User: How does this starting nanobody sit on its target, the IcmJ (DotN) protein from Acetobacteraceae?

Target: MHDLVAHFRAPKGSLTTQLLPADAQTACACCGLAGATLTVSATPLCLVCAPAYAADEEQIDQHAALIWLPQFDQGSLSRLLRAAWTALLVCPVGQPTHTHALTVLDDLSARRETALEKIGTYFPARLRRAVSTLAPHHILKRQSAASGLRILPVAAWREQHSDALSTLLSNRSRTP

Starting design: EVQLVESGGGLVQAGGSLRLSCVASGINLGVFYNAWYRQPPGNERDWVATIFLDSTKYADSVKGRFTVSRDNAKNTLYLQMNSLEPEDTATYYCWDFAESIWGQGTLVTVSS

Model: It sits mainly against helices. With each chain numbered sequentially, binder F97 in CDR3 lies on a largely nonpolar patch of target L80, A83, A84, A87, H100, A101 and V104. Binder Y33 and Y37 hydrogen-bond to target H100, and binder W95 rests against it. In CDR2, F52 meets target L80 and D107, while D54 pairs with target R111. All structures and binding effects discussed here are computed, and none has been measured.

User: What does D54->E + S55->K do?

Model: Binder D54 has that salt bridge to target R111, while S55 has no steady partner. The pair is predicted to strengthen binding, and this design becomes the parent, the base for further replacements. E54 keeps the bridge, and K55 adds one to target D107 despite lying near the positive R111. The added charge pairing may explain the gain, though neither replacement is tested alone.

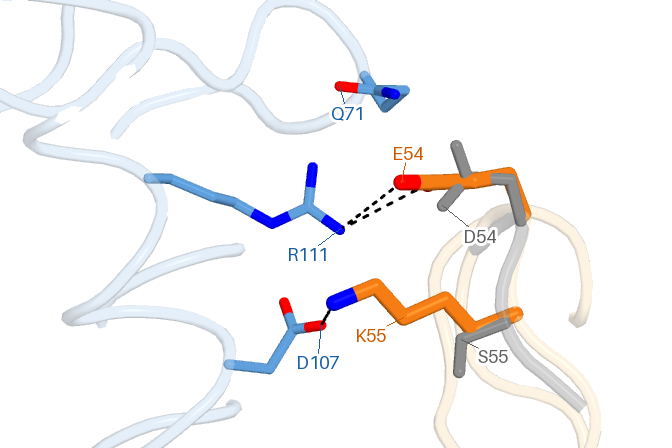
D54->E + S55->K near target D107 and R111, with old side chains gray, new ones orange and target residues blue. Throughout, dashed lines are the polar contacts of just the one model drawn; a bond that most other predictions lack is treated as absent in the text.

User: And V31->I, in CDR1?

Model: Binder V31 touches target Q71 and F72. The prediction is essentially level, so the parent stays. I31 touches only F72, and its extra carbon seems to add nothing useful.

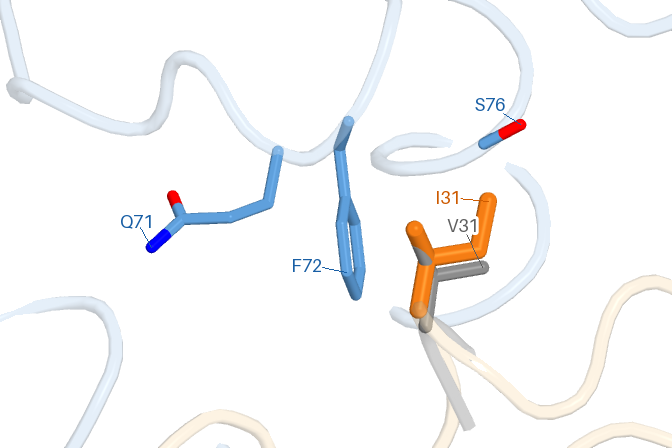
V31->I beside target Q71, F72 and S76.

User: What about W95->S + E99->W?

Model: In CDR3, W95 leans on target H100, and E99 has no lasting contact. The calculation strongly disfavors this design and finds no reliable placement for it. Losing the broad indole ring beside the histidine could be responsible, but so could the new bulk at binder position 99.

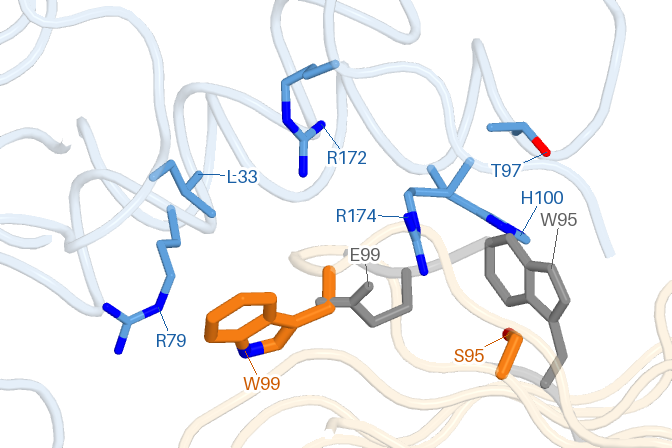
W95->S + E99->W with target R79, T97, H100 and R174.

User: How does F52->Y fare?

Model: Binder F52 lies against target L80 and D107. Tyrosine is predicted to weaken binding greatly, and where the nanobody sits becomes uncertain. Only a hydroxyl is added, which suggests that this partly nonpolar site has trouble accommodating a longer ring system with a polar tip.

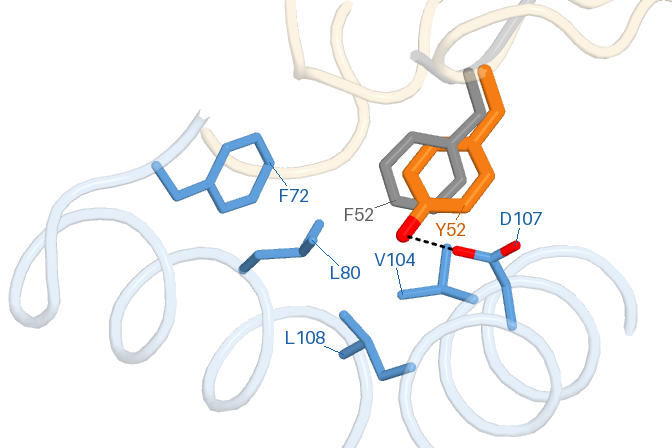
F52->Y among target L80, V104, D107 and L108.

User: What happens with Y33->L + F52->I?

Model: Y33, in CDR1, hydrogen-bonds to target H100 and touches T103 and V104, while binder F52 meets target L80 and D107. This design comes out behind in the prediction. L33 still touches H100 and V104 but cannot make the hydrogen bond, and I52 keeps only D107. New contacts elsewhere, including binder F32 with target F72, apparently cannot make up for the lost rings.

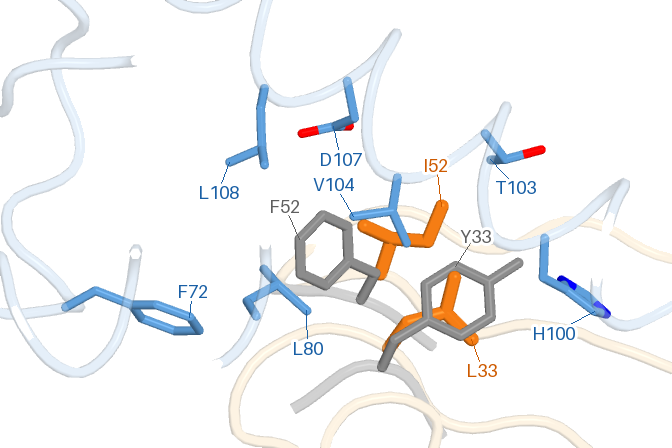
Y33->L + F52->I facing target L80, H100, V104 and D107.

User: And Y33->N?

Model: The parent's Y33 both bonds to target H100 and covers the helix around it. Asparagine is expected to hurt badly, and no dependable complex emerges. It can form hydrogen bonds, but probably lacks the tyrosine's reach and surface.

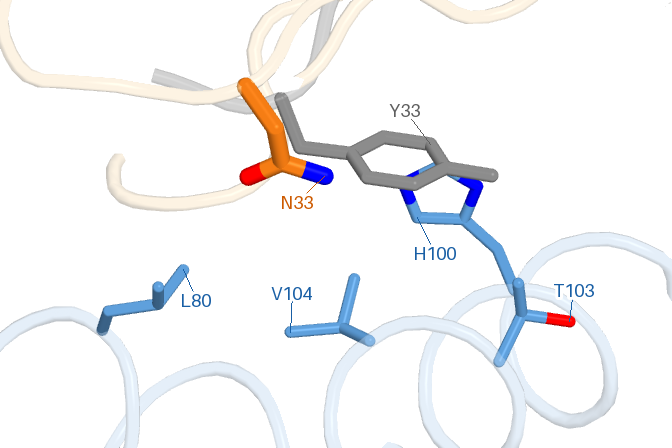
Y33->N near target H100, T103 and V104.

User: What does F52->L + F97->K give?

Model: Binder F52 touches target L80 and D107, and binder F97 fills the patch around target A83, A84 and V104. The design falls far behind in the prediction, with no settled binding position. Burying a lysine's charge among nonpolar side chains is likely costly, although its effect cannot be separated from the leucine's.

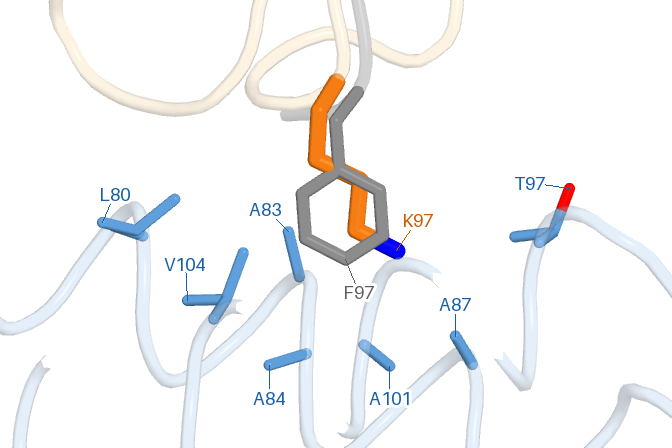
F97->K, laid onto the parent's pose, amid target L80, A83, A84, A87 and V104.

User: How about Y33->T?

Model: Binder Y33 spans target H100, T103 and V104. Threonine is heavily disfavored by the calculation, which cannot place the nanobody with confidence. A hydroxyl so close to the backbone presumably cannot substitute for one at the end of a ring.

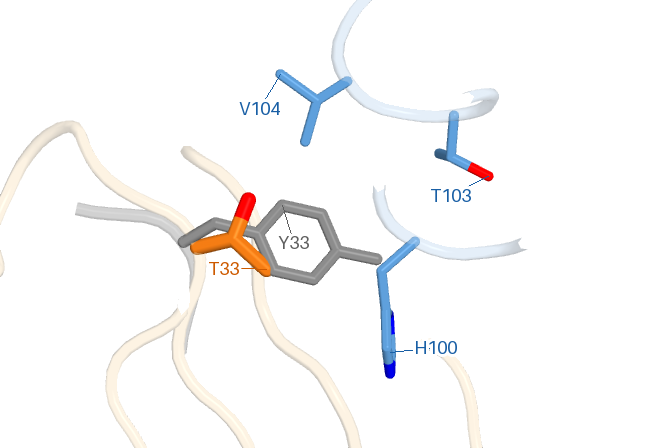
Y33->T opposite target H100, T103 and V104.

User: What comes of L53->Y?

Model: In the parent's CDR2, L53 rests on target Q71 and F72. The replacement is predicted to weaken binding sharply. Y53 hydrogen-bonds to Q71 and lies against target R111, while binder E54 loses its salt bridge to that arginine. The larger ring may disrupt a charge pair worth more than the new bond.

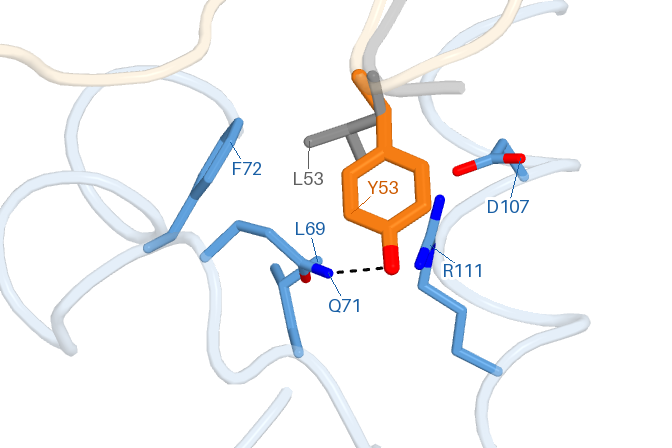
L53->Y with target Q71, F72 and R111.

User: And F52->K?

Model: Binder F52 contacts both the nonpolar L80 and the acidic D107 of the target. Lysine comes out far behind in the prediction, leaving no trustworthy arrangement to inspect. Even with an acid nearby, a flexible charged chain seems a poor substitute for the ring's packing.

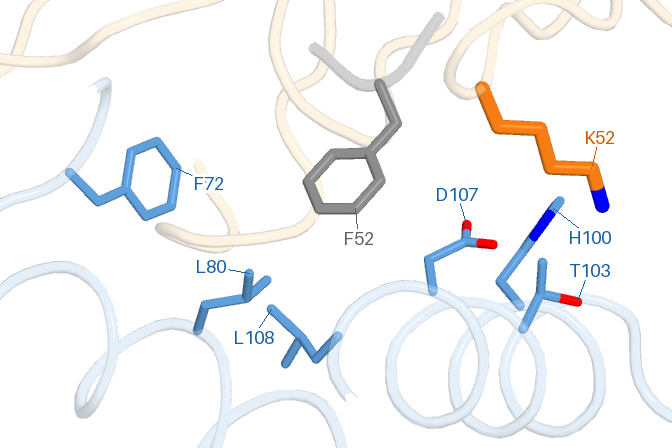
F52->K near target L80, D107 and L108.

User: What does A98->V do?

Model: A98, in CDR3, only grazes target A83. Valine is favored by the calculation, and this design becomes the parent. V98 reaches target R79 and L80, plausibly filling spare room at the edge of the nonpolar patch. Meanwhile, binder V31 lets go of target Q71, and binder Y33 of target T103.

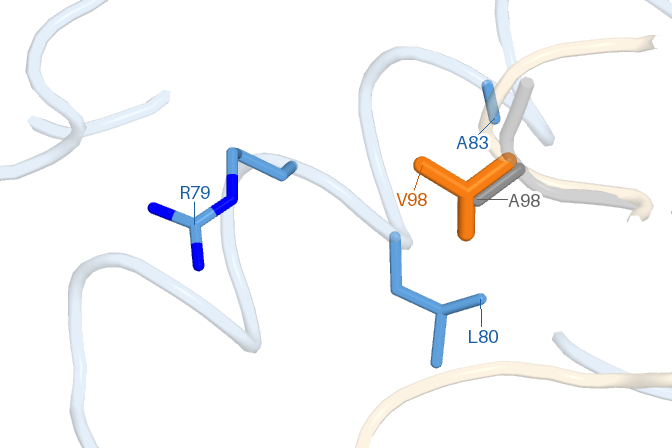
A98->V beside target R79, L80 and A83.

User: How does Y33->P + E99->V compare?

Model: Binder Y33 bonds to target H100 and touches V104, while binder E99 just brushes target R172. The pair is expected to hurt severely. P33 contacts target L80 and V104 but leaves H100, V99 has no steady partner, and binder F97 loses target A87. Giving up the histidine contact fits the other Y33 results, though proline's backbone constraint or the valine may also matter.

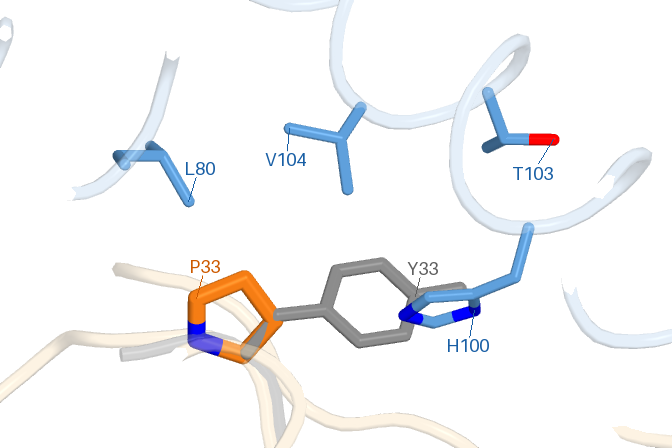
Y33->P with target L80, H100 and V104.

User: What about K57->R + S100->D?

Model: K57 in CDR2 has no stable contact, and S100 in CDR3 only skims target R172. This design comes out ahead in the prediction and becomes the parent. R57 lies against target T103 and forms a salt bridge with D107. Binder D100 meets target R174 and T175, hydrogen-bonding to the threonine's backbone and side chain. Binder F52 and L53 also gain contacts. Either replacement could be behind the improvement.

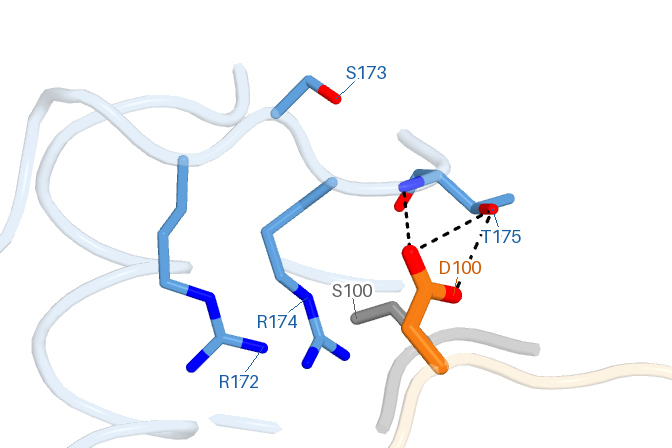
S100->D alongside target R172, S173, R174 and T175.

User: And E99->P?

Model: In this parent, binder E99 forms a salt bridge with target R79. Proline is predicted to weaken binding greatly. It has no steady contact, and binder F97 loses its packing and backbone hydrogen bond with target R174. Besides removing the charge, proline may bend CDR3 away from the target's tail.

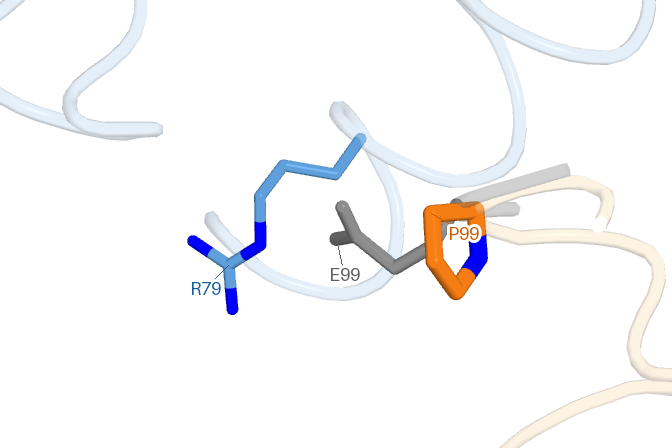
E99->P next to target R79.

User: What happens with F52->Y + D100->I?

Model: Binder F52 now touches target L80, V104, D107 and L108, while binder D100 holds target R174 and T175. The calculation strongly disfavors the pair. Y52 gains a hydrogen bond to D107 but loses V104 and L108, and I100 makes no lasting contact. Both may contribute, since tyrosine fares poorly alone and isoleucine's side chain cannot hydrogen-bond.

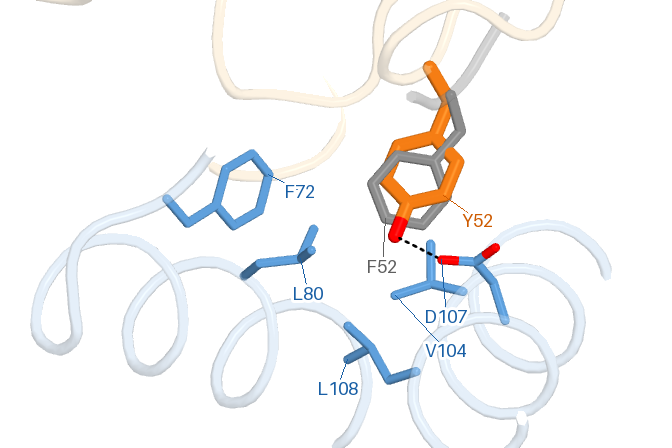
F52->Y against target L80, V104, D107 and L108.

User: How does F52->R + R57->K fare?

Model: Binder F52 sits among target L80, V104, D107 and L108, and binder R57 engages target T103 and D107. The design comes out behind in the prediction. R52 takes over those T103 and D107 contacts, K57 has no stable partner, and binder Y33 loses target H100. The relocated salt bridge probably cannot repay the lost nonpolar packing and histidine bond.

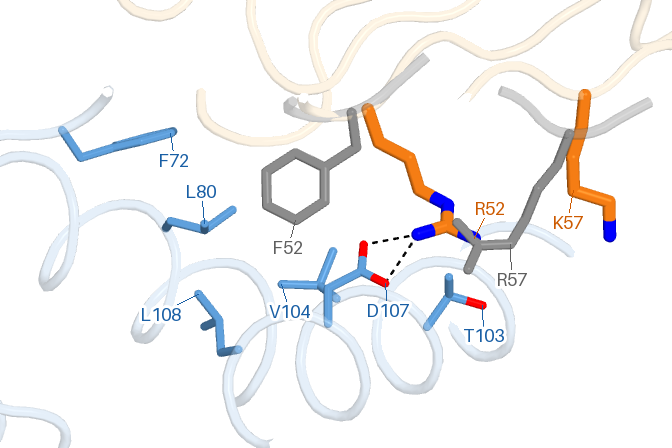
F52->R + R57->K near target L80, T103 and D107.

User: What does R57->T + D100->R give?

Model: Binder R57 meets target T103 and D107, and binder D100 bonds to target T175. Together the replacements are expected to hurt. T57 makes no steady contact, and R100 only brushes residues such as target T86, V90 and S173. Releasing the tail is a plausible cost, but this pair does not isolate it.

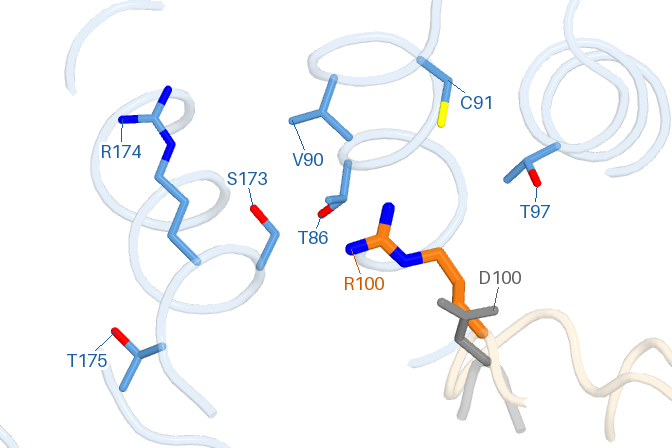
D100->R with target T86, V90, S173, R174 and T175.

User: And R57->G?

Model: Binder R57 lies on target T103 and pairs with D107. Predicted binding is about unchanged, and the parent stays. Glycine loses both contacts, while binder K55 gains packing against target D107 and may compensate. The arginine thus looks dispensable, which points indirectly to binder D100 as the more useful half of K57->R + S100->D.

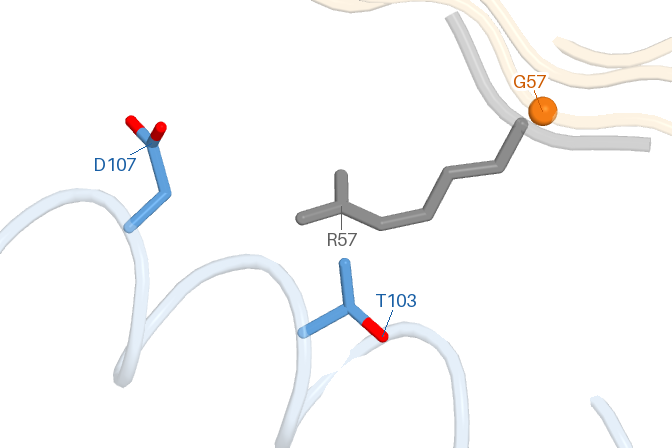
R57->G beside target T103 and D107.

User: Which design is best overall?

Model: The one carrying D54->E + S55->K + K57->R + A98->V + S100->D. It comes out far ahead of the start in the prediction, with a confidently modelled interface.

Final design: EVQLVESGGGLVQAGGSLRLSCVASGINLGVFYNAWYRQPPGNERDWVATIFLEKTRYADSVKGRFTVSRDNAKNTLYLQMNSLEPEDTATYYCWDFVEDIWGQGTLVTVSS

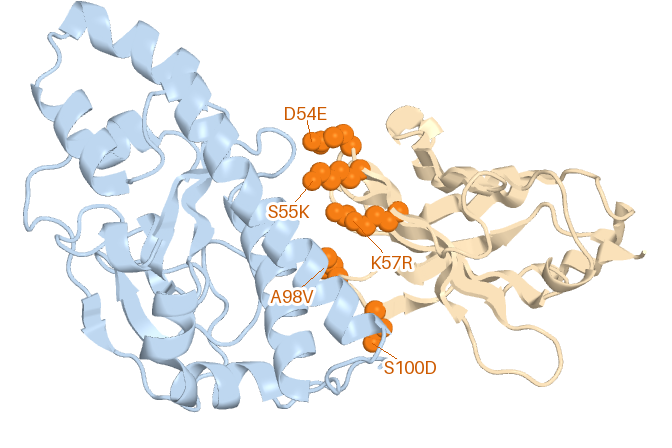
The whole final complex, with the target pale blue, the binder pale orange and side chains that differ from the start as orange spheres.

User: What does this target want from a binder?

Model: The predictions favor an aromatic core. Binder Y33 supplies a ring and a hydrogen bond at target H100, supported by binder Y37, W47 and W95. Binder F52 and F97 cover the nonpolar surface around target L80 and V104, and a valine at binder position 98 extends that cover. The case for W95 and F97 rests on their contacts and on paired replacements.

Around the core, the predictions favor complementary polar groups: binder E54 with target R111, binder K55 with target D107, binder E99 with target R79, and binder D100 hydrogen-bonded to target T175. There is some freedom at binder position 31, which accepts isoleucine, and at 57, which accepts glycine.

They disfavor shrinking binder Y33, putting a hydroxyl or positive charge at position 52, enlarging L53 to tyrosine, and placing proline at 99. In these models, a new hydrogen bond or salt bridge is a poor trade when it displaces core packing or an established charge pair.